# Reading the interface of a minibinder against a Streptomyces amidohydrolase

The target is an amidohydrolase family protein from Streptomyces, possibly a single domain of it. Its site combines an exposed strand edge, neighboring hydrophobic side chains, loops and the end of a helix. All structures and binding outcomes here are computational estimates, and none has been measured.

Target sequence: MTHDLVISRARVFDGHRALTGRYDVAVDGAEIAAVSAEPLRGRQQVDAAGGWVVPGLIDTHIHFYDVHAVTGPDSLRAFEENELPGRLGLFLEHGITTIKSVGDPTDAILDTRAGIAAGTLRGPRLLATGCGITGRDSHPAATVSATCAW

Starting minibinder, 74 residues: GLRSNIMLLPEGEFKKSDPSALGKGVFSESRDNILKTLKNYEKKILESDISEEEKKDAKNSFKNLIESLKKALS

Structure prediction before any mutation:
């Protein structure tokens, strides 16, 4: 069987303990397909080179579209063209593999989620609730309505 | 949401793109939770039945990632 990606000879922390020895870790799509002491084959092979495979980090409270800079269709388009791919990549570069959006423009965040799930956009797995309430120093009703209205 | 995703912590230096964009209000509200998770991973690795050399290597890898994330999320 040939997997999408195999990380070879990794040290593994499974979320509860470090496993003794080294393992090949296979990933198919967004799922861990296997963790094996025996060699696995992948269309891509990455040597862990003494590194650790650990569970990806989860950011549970993000406002991904900068709500102070993205205030309408033109600024949204500019953000998507100039910032979005790079910002998604920075999550992955820092090991953040799942993010939960709690206050982004509904159509835009759902389109981003769909692009990531389809593989047409590279980024962390995205959980989204669409428009929400910021908890900081905003007056809730008026500010939230304006953010969501567009 | 959870669980099936993984990351590979490289041994040694953690050199990536400028992390300051991560901290510009987009991620700052989750900083403490993310750092707490990494520290918990490290703690559990250090409590595991592995060699002292492996524990030392893990500490170094986590130190490098934690420092990068503190900068990015500040």
């Amino acid at each position: 069987m040939t997997h999408d990606l195999v990380i070879s000879r990794a040290r593994v922390f499974d979320g509860h303990r470090a496993l003794t020895g080294r393992y090949d870790v296979a990933v198919d799509g967004a799922e861990i397909a296997a963790v094996s002491a025996e060699p696995l084959r992948g269309r891509q092979q990455v040597d862990a080179a003494g590194g650790w495979v650990v569970p990806g980090l989860i950011d549970t409270h993000i406002h991904f579209y900068d709500v102070h800079a993205v205030t309408g269709p033109d600024s949204l388009r500019a953000f998507e063209e100039n910032e979005l791919p790079g910002r998604l990549g920075l999550f992955l570069e820092h090991g953040i593999t799942t993010i939960k959006s709690v206050g982004d423009p509904t159509d835009a965040i759902l389109d981003t989620r769909a692009g990531i799930a389809a593989g047409t956009l590279r980024g962390p797995r995205l959980l989204a609730t669409g428009c929400g309430i910021t908890g900081r120093d905003s007056h809730p009703a008026a500010t939230v309505s304006a953010t969501c209205a567009w | 949401g959870l669980r099936s995703n993984i990351m590979l912590l490289p041994e040694g230096e953690f050199k990536k793109s400028d992390p300051s964009a991560l901290g510009k209000g987009v991620f700052s509200e989750s900083r403490d939770n993310i750092l707490k998770t990494l520290k918990n991973y490290e703690k559990k690795i250090l409590e595991s039945d592995i060699s002292e050399e492996e524990k030392k290597d893990a500490k170094n890898s986590f130190k490098n990632l934690i420092e990068s994330l503190k900068k990015a999320l500040s």

Each trial edits the parent sequence, the best design so far, and edits carry forward only when predicted affinity rises. Edited residues belong to the binder, and the residues they contact belong to the target.

## Trial 1: I34Y

I34, in helix 2, rests against L57 and D59. What does tyrosine do here?

Prediction: Computed affinity holds about level. Y34 keeps both contacts, reaches I96 and hydrogen-bonds to D59. Binder S30 loses its bond to the H61 backbone, perhaps offsetting the gain.

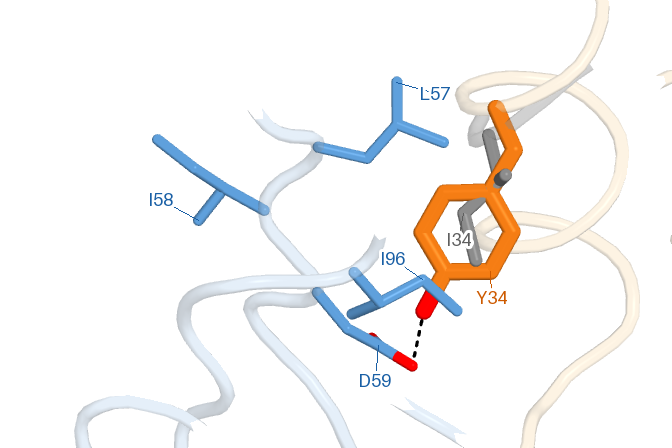
I34Y, with the old side chain gray, the new one orange, and target L57, I58, D59 and I96 blue. Only one of the repeated predictions is pictured each time, with dashes for its possible hydrogen bonds; the text goes by what most predictions agree on, which may be fewer bonds.

## Trial 2: S30H and K44Q

In helix 2, S30 hydrogen-bonds to D59 and the H61 backbone, while K44 lies against F13 and H16. How do histidine and glutamine fare?

Prediction: Predicted affinity falls. H30 touches H61 without the serine's hydrogen bonds, and Q44 keeps only F13. Either loss could matter.

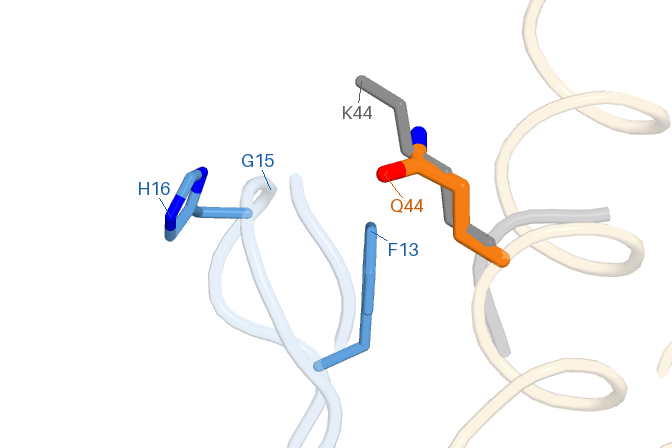
K44Q beside target F13, G15 and H16.

## Trial 3: E11D and V26E

Loop residue E11 touches G50, and V26 grazes H61, I62, H63 and F91. What follows from shortening one and charging the other?

Prediction: The pair lowers predicted affinity. D11 only brushes A49, while E26 meets H63. The lost G50 contact or a carboxylate near hydrophobic F91 may be responsible.

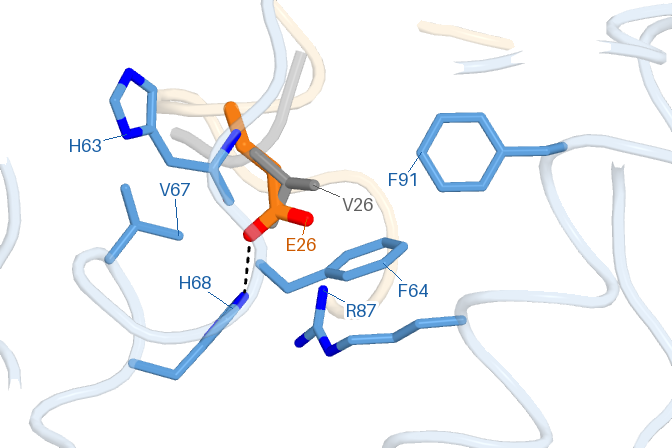
V26E among target H63, F64, R87 and F91.

## Trial 4: L22M and S30T

L22, in helix 1, nestles against L90, F91 and H94, and S30 bonds to D59 and H61. Do conservative replacements matter?

Prediction: Modelled affinity falls. M22 retains only L90, and T30 keeps D59 but loses the H61 bond. Side-chain shape may matter even when the chemistry is similar.

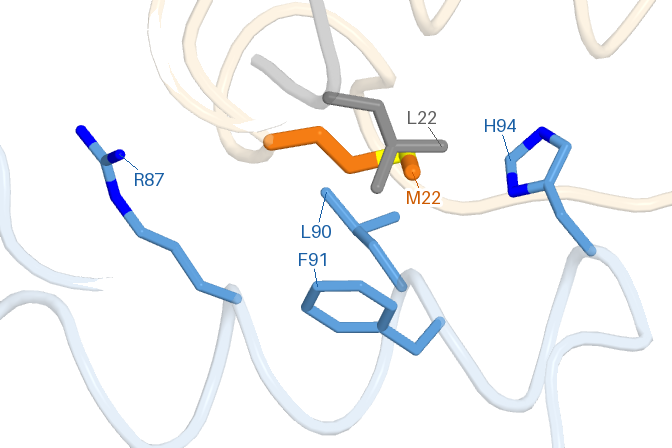
L22M near target R87, L90, F91 and H94.

## Trial 5: K16P and A72F

Loop residue K16 skims E93, and A72, in helix 3, hardly reaches H94. What happens with proline and phenylalanine?

Prediction: Predicted affinity rises, and both edits join the parent sequence. F72 covers L90, F91 and H94, while P16 makes only glancing contacts. Binder F27 and E29 gain backbone bonds to H63 and H61. The ring plausibly buries hydrophobic surface and proline may steady the loop, but their contributions cannot be separated.

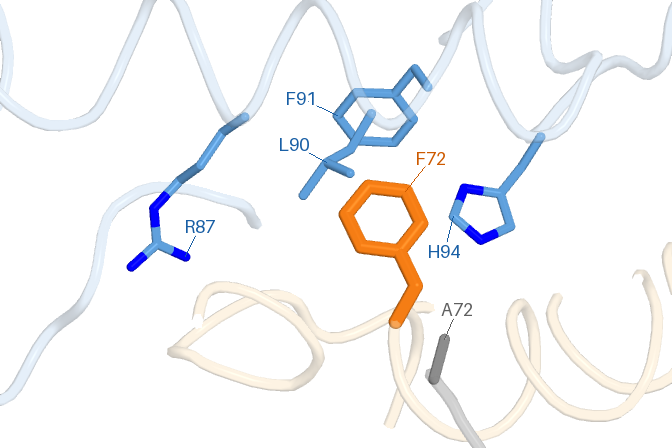
A72F with target R87, L90, F91 and H94.

## Trial 6: R3A

R3, in the N-terminal loop, bonds to the G123 backbone and leans on P124. What if it is trimmed to alanine?

Prediction: Computed affinity rises, so R3A is kept. A3 settles against V27, and binder L2, E29 and I45 pick up L5, H139 and A18, respectively. A small, neutral residue may seat this end more comfortably.

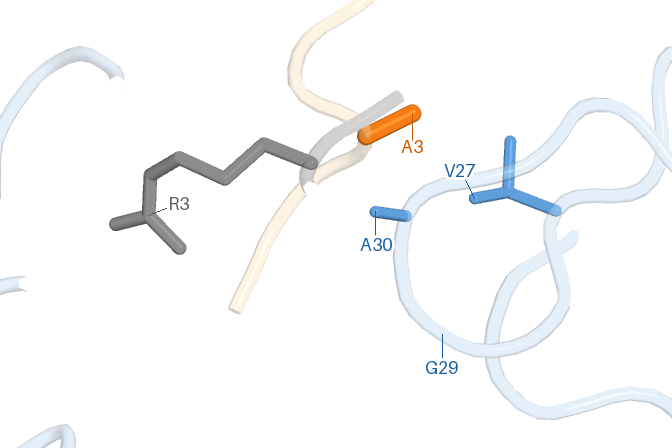
R3A near target V27, G29 and A30, with the old binder laid onto the new pose.

## Trial 7: Y41D and S68L

Y41, in helix 2, contacts F13, V54, P55 and L57 and bonds to the P55 backbone. S68, in helix 3, hydrogen-bonds to H94. How do aspartate and leucine compare?

Prediction: Predicted affinity falls sharply, and the binder cannot be placed reliably. Putting a charge into the tyrosine's hydrophobic seat is a likely cause, though leucine also removes the serine hydroxyl.

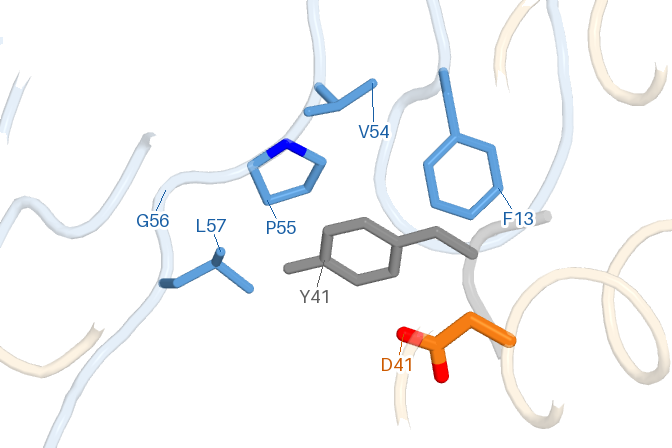
Y41D laid onto the earlier pose, beside target F13, V54, P55 and L57.

## Trial 8: L9N and S17E

L9, in the binder's strand, pairs its backbone with W52, and loop residue S17 hydrogen-bonds to E93. What do asparagine and glutamate bring?

Prediction: There is a large fall in modelled affinity. Neither new residue holds a stable contact, the binder shifts, and its N5 and I6 lose their partners. Weaker strand pairing or repulsion between E17 and target E93 could contribute.

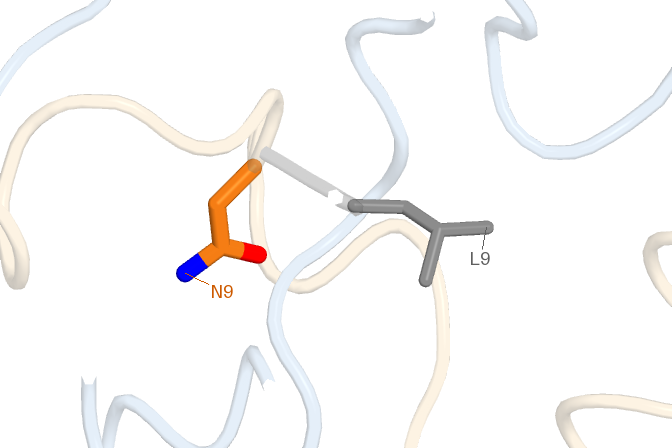
L9N with the old binder laid onto the new pose and no target residue close enough to draw.

## Trial 9: S4D and F27K

Loop residues S4 and F27 bond through their backbones to T97 and H63, respectively, and F27 also rests on H63. What is the effect of charging both?

Prediction: Expected affinity is essentially unchanged. Those contacts persist, and D4 adds A30. Reliance on the backbone probably makes these positions tolerant.

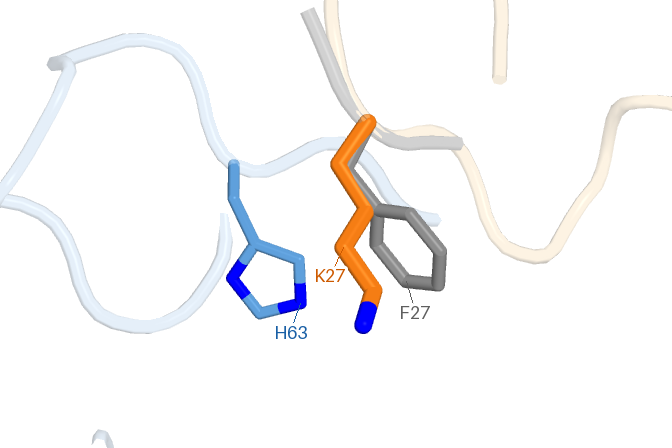
F27K beside target H63.

## Trial 10: P16S and E29D

P16 lightly touches L90, E93 and H94. Loop residue E29 pairs its backbone with H61 and contacts H61 and H139. Where do serine and aspartate lead?

Prediction: Predicted affinity falls, despite new hydrogen bonds from S16 to E93 and D29 to H61. Losing proline's rigidity or the reach to H139 may outweigh them.

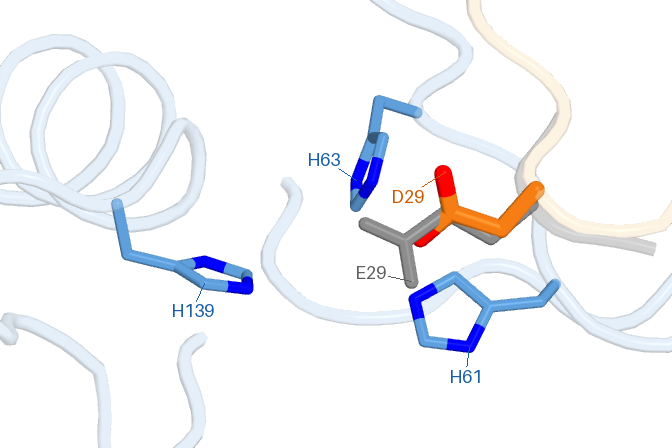
E29D with target H61, H63 and H139.

## Trial 11: N5A and Y41W

Loop residue N5 bonds to A30, G56 and R125, while Y41 sits among hydrophobic residues and bonds to P55. What if one shrinks and the other grows?

Prediction: Computed affinity drops. A5 loses its hydrogen bonds. W41 still meets F13, P55 and L57 but gives up V54 and the P55 bond. Either set of losses could explain the result.

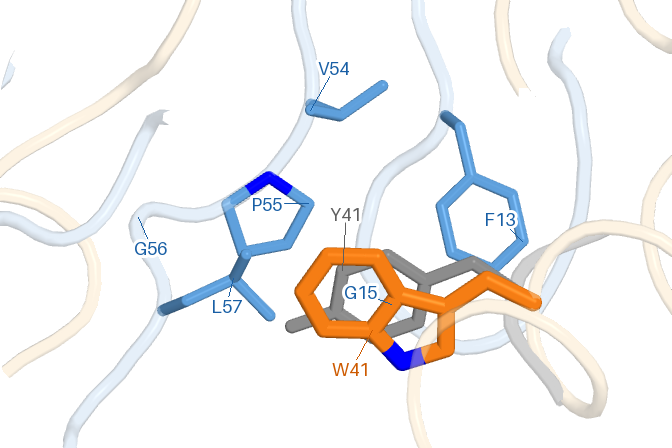
Y41W among target F13, V54, P55 and L57.

## Trial 12: L9V and L69R

L9 pairs with W52, and L69, in helix 3, rests against H94. How do valine and arginine perform?

Prediction: Together they lower predicted affinity. V9 keeps the pairing and adds V54, but R69 only brushes H94 and I96, and binder F27 loses its H63 bond. Arginine may suit this partly nonpolar spot poorly, though valine could share the cost.

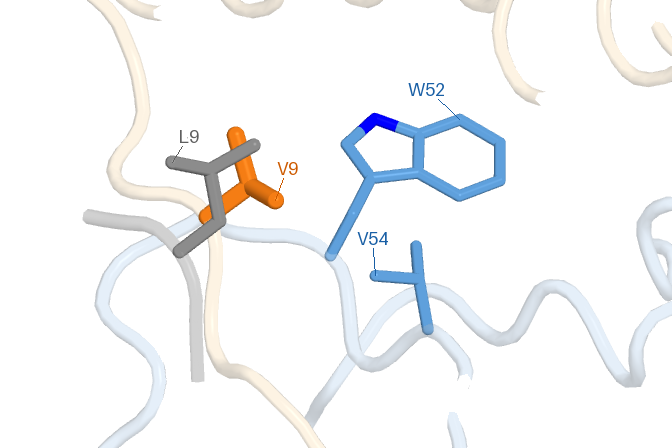
L9V beside target W52 and V54.

## Trial 13: L9Y

L9 holds W52 through its backbone. Does an aromatic side chain change anything?

Prediction: Modelled affinity falls. Y9 preserves the pairing, while binder E29 loses H139 and S30 loses a bond to T60. The local contacts do not explain the fall.

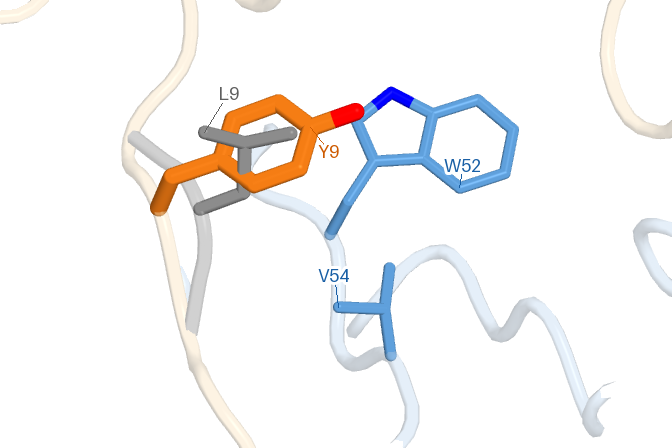
L9Y beside target W52 and V54.

## Trial 14: Y41S and S68N

Y41 spans F13, V54, P55 and L57, and S68 bonds to H94. What comes of serine and asparagine?

Prediction: Predicted affinity declines. S41 reaches only F13, and N68 loses the H94 bond. Serine probably leaves the ring's space unfilled, although either edit may contribute.

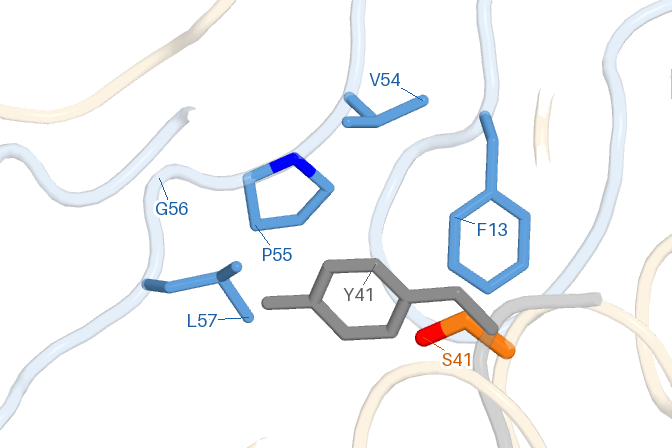
Y41S near target F13, V54, P55 and L57.

## Trial 15: D49T and S68L

The backbone of loop residue D49 bonds to T20, and S68 bonds to H94. How does the interface respond to threonine and leucine?

Prediction: Computed affinity falls. T49 has no lasting contact, and L68 merely grazes H94. New contacts from binder L69 and F72 to I96 apparently fail to repay the lost bonds.

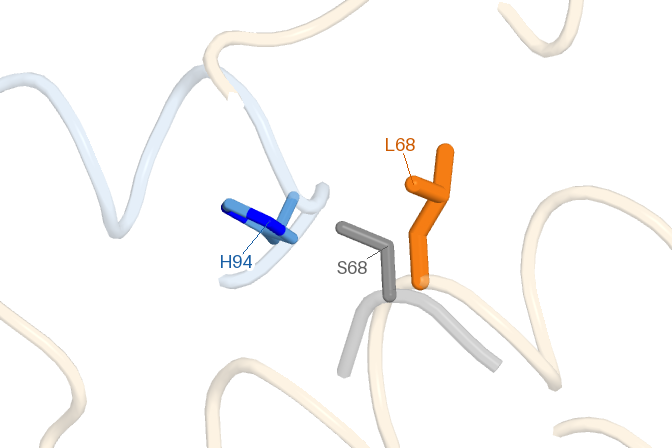
S68L beside target H94.

## Trial 16: I50Q and L69Y

Loop residue I50 lies against A18 and W52, and L69 against H94. What if both side chains can form hydrogen bonds?

Prediction: Predicted affinity falls steeply. Q50 bonds to the A18 and L19 backbones but leaves W52, and Y69 bonds to the H94 backbone. Binder F27 loses its H63 bond and Y41 its L57 contact, suggesting that the new bonds come at the expense of overall fit.

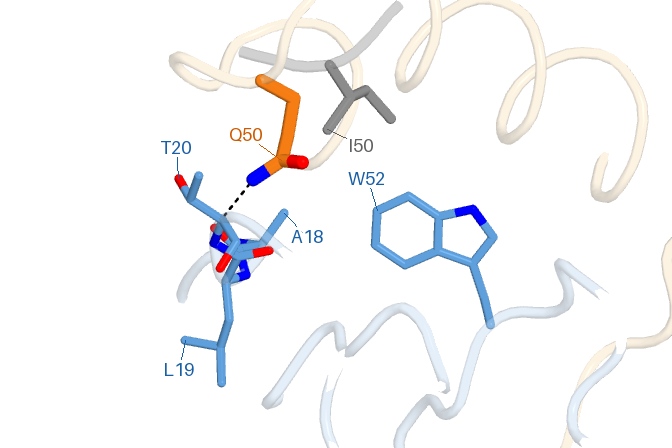
I50Q with target A18, L19, T20 and W52.

## Trial 17: I34M and L69V

I34 touches L57 and D59, and L69 touches H94. What do two hydrophobic swaps do?

Prediction: Modelled affinity falls a long way. M34 adds I58 and I96, while V69 scarcely reaches L57 and H94, and binder F14 loses E93 and H94. Since position 34 tolerates tyrosine, shortening L69 is the likelier cause, but it is not tested alone.

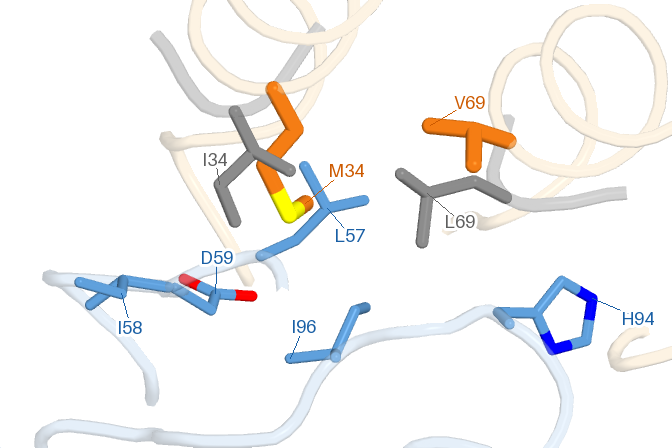
I34M and L69V with target L57, I58, D59, H94 and I96.

## Trial 18: L8Y

L8, in the strand, fits against I7, A48 and G51. How does tyrosine compare?

Prediction: Predicted affinity falls. Y8 keeps A48 and G51 and bonds to the A48 backbone, but loses I7. Leucine's hydrophobic fit seems worth more than the added bond.

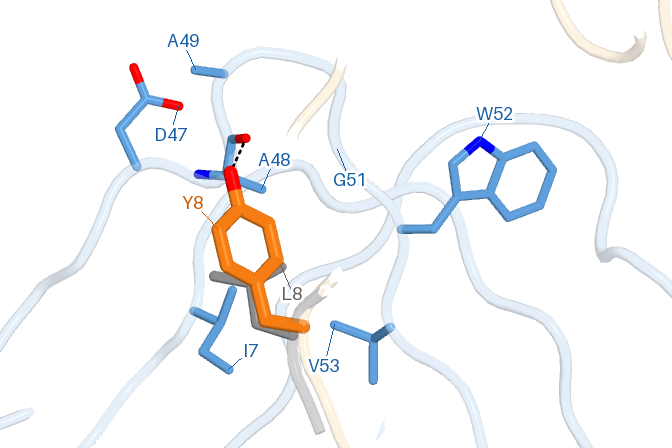
L8Y among target I7, A48, G51 and V53.

## Trial 19: M7S and E11K

M7, in the strand, pairs its backbone with V54 and contacts V54 and G95, while E11 touches G50. What results from serine and a charge reversal?

Prediction: Computed affinity rises, and both edits are kept. S7 preserves the pairing and hydrogen-bonds to the G95 backbone, and binder L9 now meets V54. K11 keeps G50 despite the nearby positive charge of target R11. The serine's new bond is a plausible reason, but neither edit is isolated.

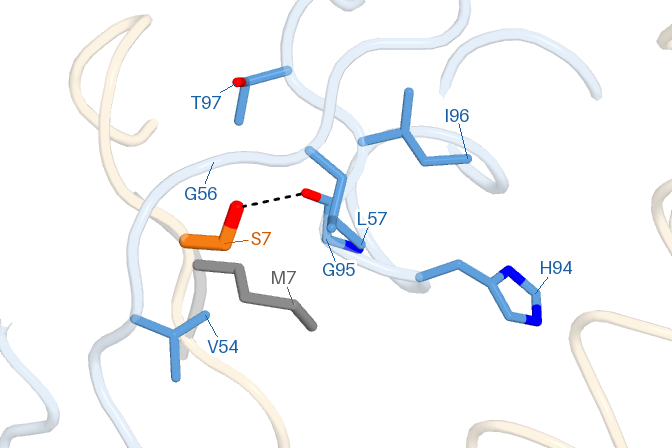
M7S near target V54, G56, G95 and T97.

## The final design

The best design carries R3A, M7S, E11K, K16P and A72F, and its predicted affinity is far above that of the start.

Final sequence: GLASNISLLPKGEFKPSDPSALGKGVFSESRDNILKTLKNYEKKILESDISEEEKKDAKNSFKNLIESLKKFLS

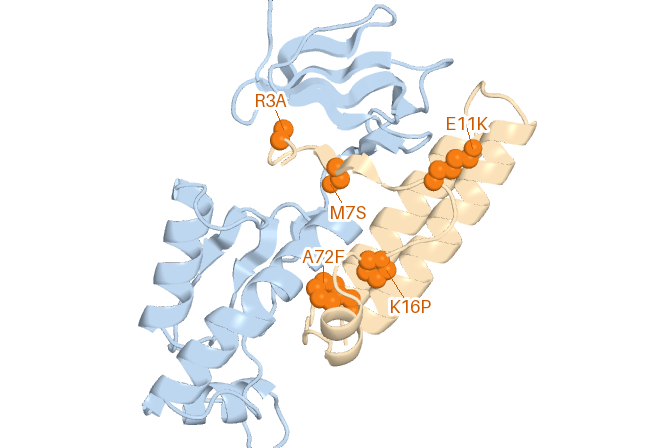
The final complex, with the target pale blue, the binder pale orange and side chains that differ from the start as orange spheres.

## What this target wants from a binder

The predictions favor a binder strand paired with target W52 and V54, with leucines at binder positions 8 and 9 and a small residue nearby at 3. Serine at 7 is favored together with lysine at 11.

Evidence elsewhere comes mostly from paired edits. It favors tyrosine at 41 against target F13, V54, P55 and L57, and isoleucine at 50 against W52. Around target L90, F91 and H94, it favors leucines at 22 and 69 and phenylalanine at 72, accompanied by proline at 16. Serines at 30 and 68 supply compact hydrogen bonds, while positions 4, 27 and 34 show some tolerance.

The predictions argue against putting charge into hydrophobic seats, shrinking residues 41 or 69, and trading a fitted nonpolar contact for an extra hydrogen bond from a bulkier or more polar side chain at 8 or 50.